Designing a minibinder against the response regulator DivK

The site on DivK, a polar-differentiation response regulator from Bacteroidota, sets exposed tyrosines and aliphatic side chains beside acidic and basic ones. A binder has to cover the nonpolar surface without leaving nearby charges cut off from water and short of a partner. All structures and binding effects here are model predictions, and none is an experimental finding.

Target sequence: MNYSGKTALIADDDNYSAYLLSALLKRIGFDSIIVENGIQAVDTCRQHPEISLIMMDLSMPEMNGIEATKVIKSFMPEITIIAQTAYSIFGDKEKTIEAGCNAYLSKPIDKDELYAAIDRLIK

Starting binder: DLREKKRKLAEELIRQLVPDSDGGEEKFEEILEQLDSKLDEKIEIAEESGVDDPKASMQVFVEMVMEQIDEALQ

The two are predicted to dock like this:
Amino acid sequence: MNYSGKTALIADDDNYSAYLLSALLKRIGFDSIIVENGIQAVDTCRQHPEISLIMMDLSMPEMNGIEATKVIKSFMPEITIIAQTAYSIFGDKEKTIEAGCNAYLSKPIDKDELYAAIDRLIK
Amino acid sequence: DLREKKRKLAEELIRQLVPDSDGGEEKFEEILEQLDSKLDEKIEIAEESGVDDPKASMQVFVEMVMEQIDEALQ
């Protein structure tokens, strides 16, 4: 897998989680922008149309990830958004799909699950 | 404890990126021992680079750990 030249947005307010993701994505060629809340995620997407992947934490402060996903999809409908969740409750999965997320992953993020999702979703 | 968070992150990166098959377990332990022996030094370098910004310190630390992992896997 080699995604050199692609940029990911990591929307996650936990430094451990955000920097783990950044390192795993860098290993397959992504540069990353890290933001800490949904408002920053929306603003960054408006300023960076080259973003091709979003790793969205669903429970960020100020604007939760579900709300941020809906807003981002309204102006970037083809963007790939992978949700991150602390646990996989059946209802949360349905809400992420309804908001427009293309996949979801349980924290802590596993490299093989992350790469499989990206390989399926990003050309 | 910031130091403990850096250690846990480094261990997780090694666990995720060092293959388990064909001597991977032996390689994992080797890299972990090398990390342990130099952990204080790496933390100090990272803190000097990010004196006023804990996120910059974390980024520098991760870069040094990833470089060590890549060197060990070559």

The starting binder meets the target with its first and third helices. Each step makes one or more swaps in the best design so far, the incumbent, and is judged against it.

1. Q16P replaces a glutamine in binder helix 1 that hydrogen-bonds to the backbone of target I109 and K111 and rests against D110 and K111. The swap is predicted to disfavor complex formation strongly, and is dropped. The model cannot place the variant with confidence. Proline has no side-chain amide to make those bonds, and it probably distorts the helix as well.

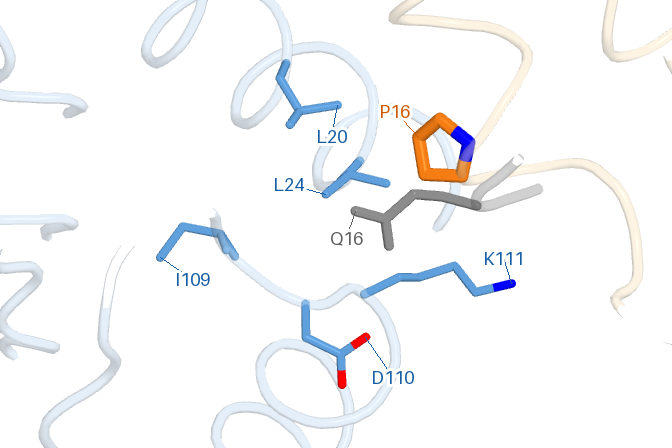
Q16P is shown near target I109, D110 and K111, with the old side chain gray, the new one orange and target residues blue. Throughout, dashed lines are the polar contacts of just the one model drawn; the text goes by what most predictions agree on, which may be fewer bonds.

2. L9M and L17E change two helix 1 leucines, the first lying against target Y16 and L20, the second against R27 and K111. The computed effect on binding is a large reduction, so neither is kept. M9 touches target Y16 and Y19 but leaves L20, while E17 forms salt bridges with R27 and K111. Those ion pairs may not repay the cost of taking a carboxylate out of water, though either swap could be responsible.

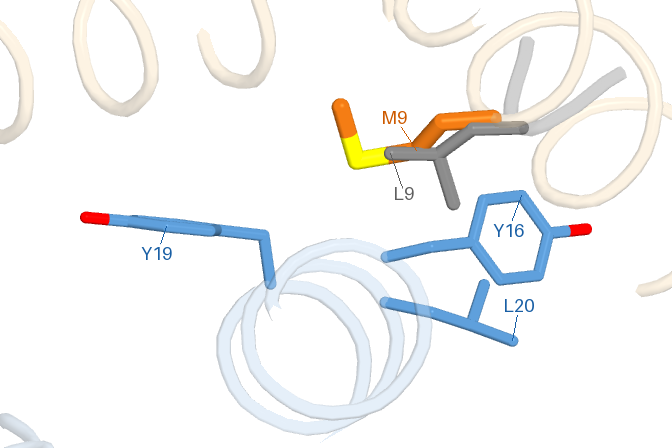
L9M is shown with target Y16, Y19 and L20.

3. L9M now comes alone, replacing the leucine that meets target Y16 and L20. The predicted outcome is a loss, and leucine stays. Methionine retains both contacts and adds target Y19, but binder L13 loses touch with L20, so the longer chain may unsettle its neighbor. The smaller setback suggests that L17E added harm in step 2.

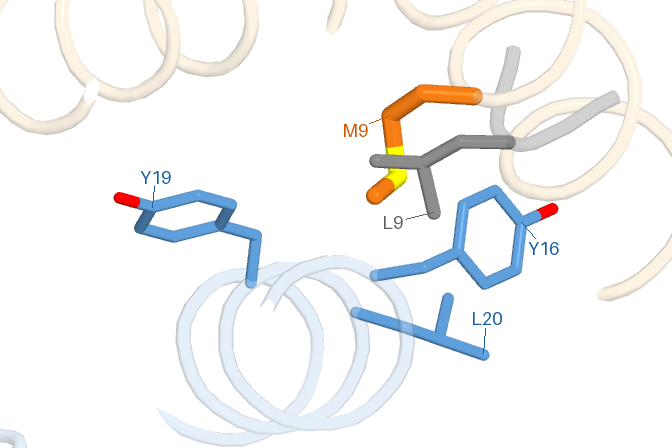
The single swap L9M appears beside target Y16, Y19 and L20.

4. K55R alters a helix 3 lysine that pairs with target E36 and has a backbone-mediated hydrogen bond with Y19. The model's verdict is that the swap is inconsequential, and the incumbent stands. Arginine preserves both interactions, leans on target I34 and hydrogen-bonds to its backbone. The added contacts bring no evident benefit.

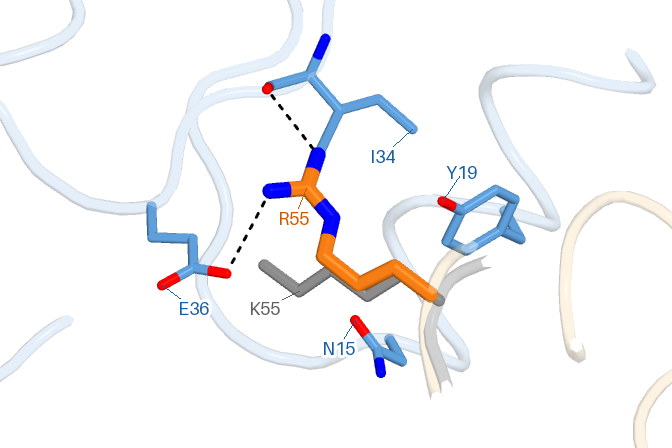
K55R is drawn among target N15, Y19, I34 and E36.

5. P19K replaces a proline at the end of binder helix 1 that has no lasting contact with the target. Given this swap, the model expects improved binding, and the variant becomes the incumbent. K19 forms a salt bridge with target D110, although binder D20 now lies near the like-charged target D112. A positive charge plausibly suits this acidic patch, and removing proline may also relax the backbone.

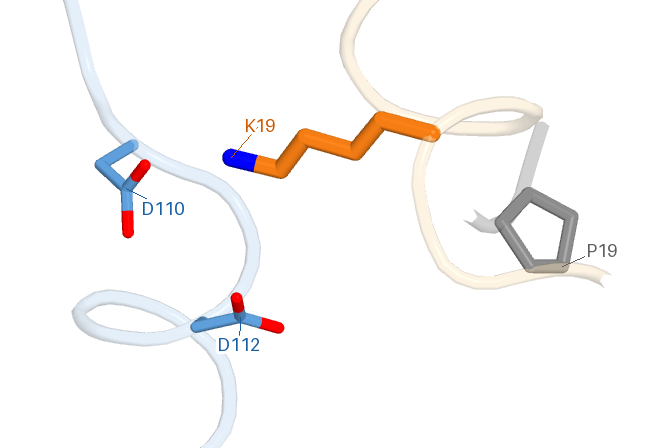
P19K is shown with target D110 and D112.

6. E12L and K55N replace a helix 1 glutamate resting on target L20 and the lysine that pairs with target E36. Together they seem, in the model, to disfavor complex formation, and both are discarded. L12 touches target Y16 and L20. N55 keeps the bond with Y19 and gains one to target N15, but gives up the salt bridge. Binder L17 also loses a contact with target L24. The loss cannot be assigned to either swap.

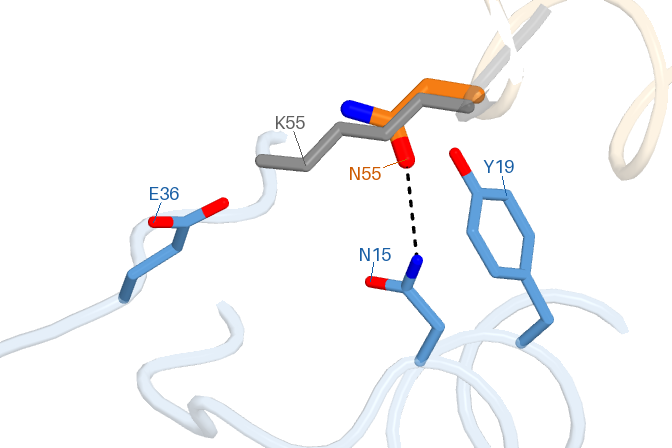
K55N appears with target N15, Y19 and E36.

7. L13F changes the helix 1 leucine seated against target L20 and A23. The predicted effect on binding is a large reduction, and the incumbent is retained. The ring touches target Y19 and L20 but no longer A23, and binder L9, Q16 and L17 lose their packing against L20, K111 and L24 respectively. Phenylalanine is probably too bulky here and disturbs the fit along the helix.

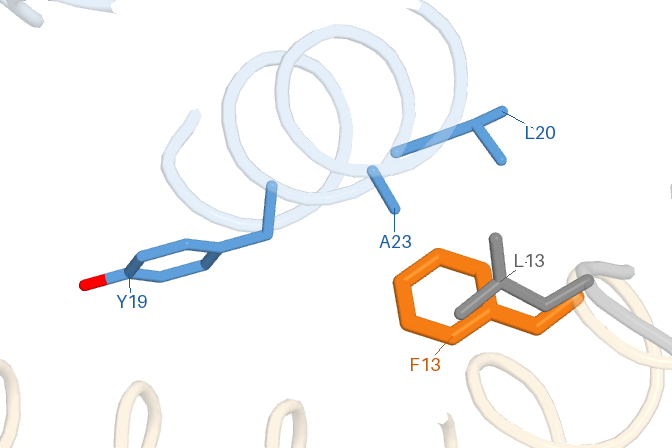
L13F is drawn beside target Y19, L20 and A23.

8. K8R replaces a helix 1 lysine that only grazes target Y16. The computed outcome for target engagement is essentially no change, so the swap is not adopted. Arginine grazes the same ring, as might be expected when one long cation replaces another at the margin of an interface.

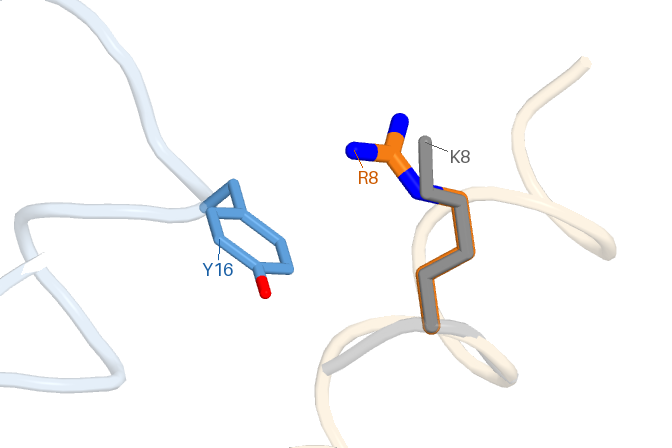
K8R is shown next to target Y16.

9. K8R and K55Q together replace the lysine brushing target Y16 and the one bonded to target Y19 and E36. The predicted verdict is neutral, and neither is carried forward. R8 and binder K5 now lie against target Y16, while Q55 keeps the bond with Y19 but loses the salt bridge. That ion pair appears dispensable, unless the contacts at Y16 compensate. This casts some suspicion on E12L in step 6, without isolating it.

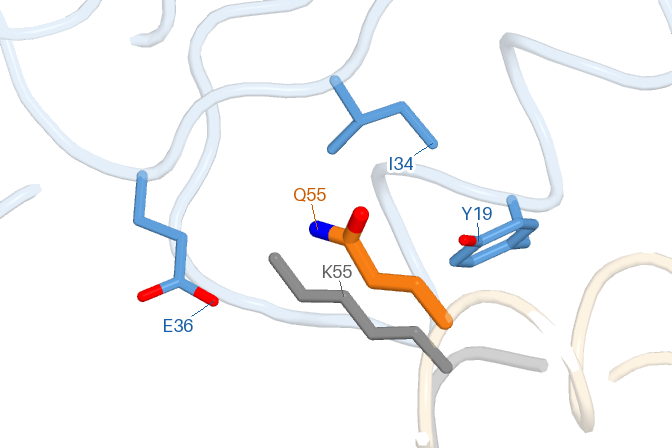
K55Q appears with target Y19, I34 and E36.

10. K55R returns, now in the design carrying K19, where K55 still bonds to target Y19 and E36. The model expects binding to be about unaltered, and the incumbent stays. Arginine keeps both interactions, packs against those residues and adds a hydrogen bond to target N15. These polar contacts may be worth little because water competes for them.

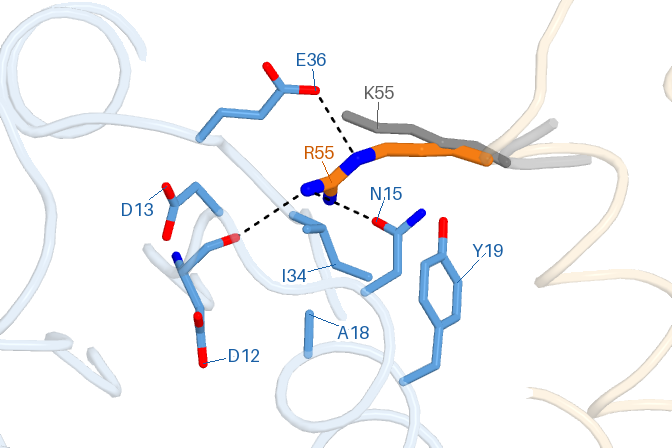
K55R is drawn among target residues including N15, Y19, I34 and E36.

11. L13K replaces the leucine that contacts target L20 and A23. The swap is predicted to disfavor complex formation heavily, and is dropped. No reliable bound arrangement emerges, probably because a charge is forced against nonpolar surface. Taken with step 7, this suggests that position 13 is sensitive to both size and polarity.

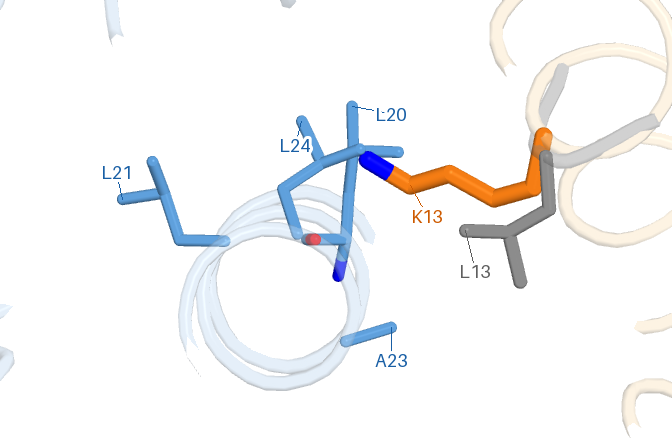
L13K, laid onto the earlier design's pose, is shown with target L20, L21, A23 and L24.

12. M66F changes a helix 3 methionine lying against target A23 and R27. The computed effect on binding is an improvement, making this the new incumbent. F66 keeps both partners, binder V62 now meets A23, and binder L13 reaches target L24 as L17 leaves it. Binder K55 loses its bonds to target Y19 and E36. A rigid ring may cover the small alanine and the arginine's long side chain better than methionine does.

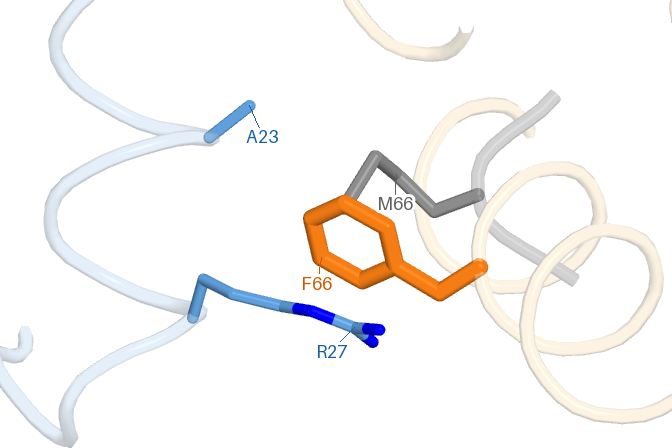
M66F is shown against target A23 and R27.

13. K8R is made in the new incumbent, where K8 rests on target Y16. The predicted outcome is no appreciable change, and lysine remains. R8 keeps that contact and adds a backbone-mediated hydrogen bond with Y16, which apparently matters little.

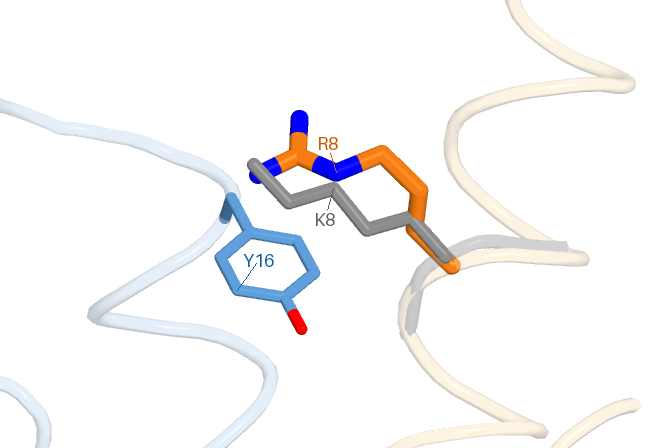
K8R appears beside target Y16.

14. K5L and K55R replace a helix 1 lysine with no steady target contact and the helix 3 lysine that now only skims target Y19 and I34. The model judges the pair beneficial, and both enter the incumbent. L5 lies against target Y16 and Y19, while binder L9 leaves Y16. R55 rests on target I34 and hydrogen-bonds to the backbone of S32. Covering the tyrosines is a plausible source of the gain, since K55R was neutral earlier, but the arginine's contacts differ here and neither swap is tested alone in this design.

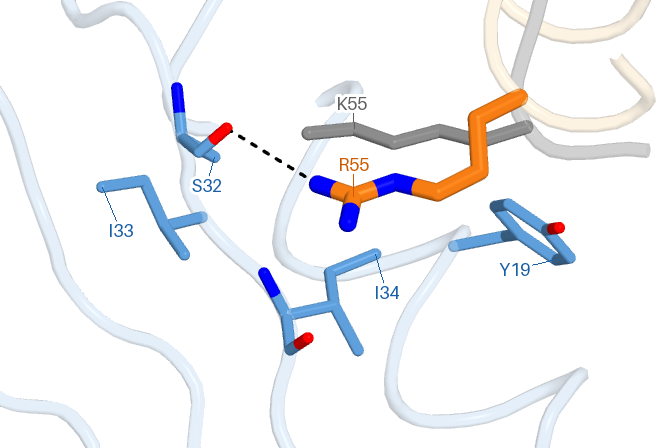
K55R is drawn with target Y19, S32, I33 and I34.

15. L9F replaces the leucine that now sits against target Y19 and L20. Given this swap, the model expects diminished binding, so it is not kept. F9 adds target Y16 and binder F66 reaches target K26, but binder L5, K8 and L13 lose contact with Y19, Y16 and L24 respectively. As with methionine, a side chain that reaches further seems to gain contacts at its neighbors' expense.

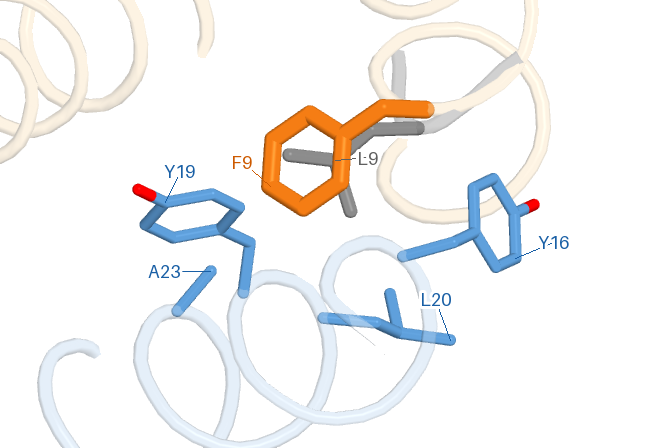
L9F is shown among target Y16, Y19, L20 and A23.

16. K8R again replaces the lysine resting on target Y16. It is predicted to leave complex formation essentially unaffected, and the incumbent stands. Arginine makes the same contact, so the two side chains look interchangeable here.

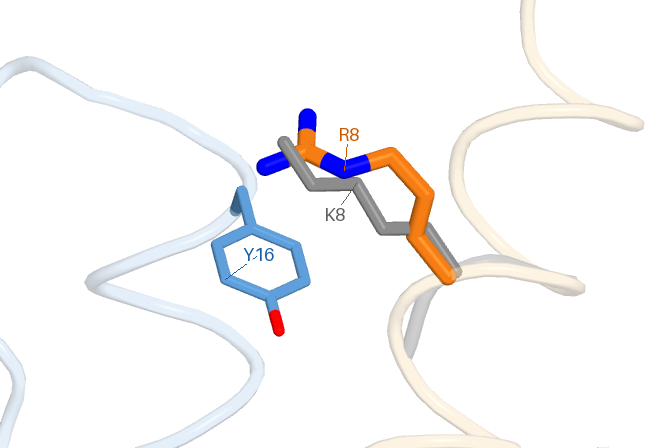
K8R is shown alongside target Y16.

The best design is the one from step 14, carrying K5L, P19K, K55R and M66F. Its predicted binding is far better than that of the starting binder, and its interface is modelled with confidence.

Final binder: DLRELKRKLAEELIRQLVKDSDGGEEKFEEILEQLDSKLDEKIEIAEESGVDDPRASMQVFVEMVFEQIDEALQ

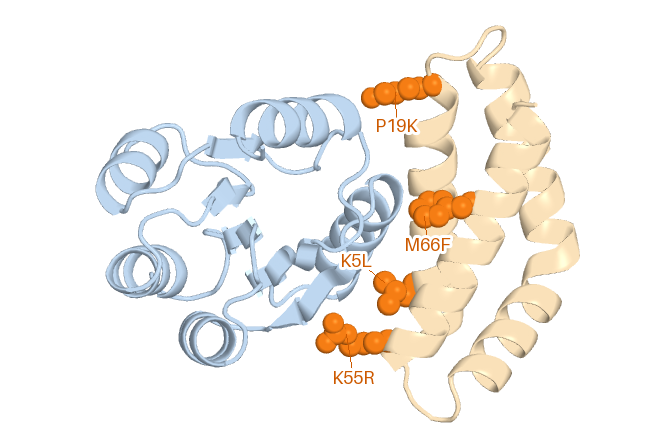
The final complex shows the target in pale blue and the binder in pale orange, with side chains that differ from the start as orange spheres.

The predictions favor closely fitted nonpolar cover over target Y16, Y19, L20, A23 and L24. Leucine does better than methionine or phenylalanine at binder position 9, and far better than phenylalanine or lysine at 13. Phenylalanine suits position 66, over target A23 and R27, with binder M58 and V62 extending the cover. Leucine at 5 is favored in combination with arginine at 55.

At the polar end, the predictions favor keeping binder Q16 bonded to the backbone of target I109 and K111, and placing lysine at binder 19, where it ends up pairing with target D110 and D112. Binder D70 pairs with target R27 but is untested. Positions 8 and 55 appear tolerant of the long polar side chains tried. The model argues against proline at 16 and extra bulk at 9 or 13 and, less certainly, against glutamate at 17 or leucine at 12. A new contact is no assurance of a predicted gain, especially when it costs the packing of a neighbor.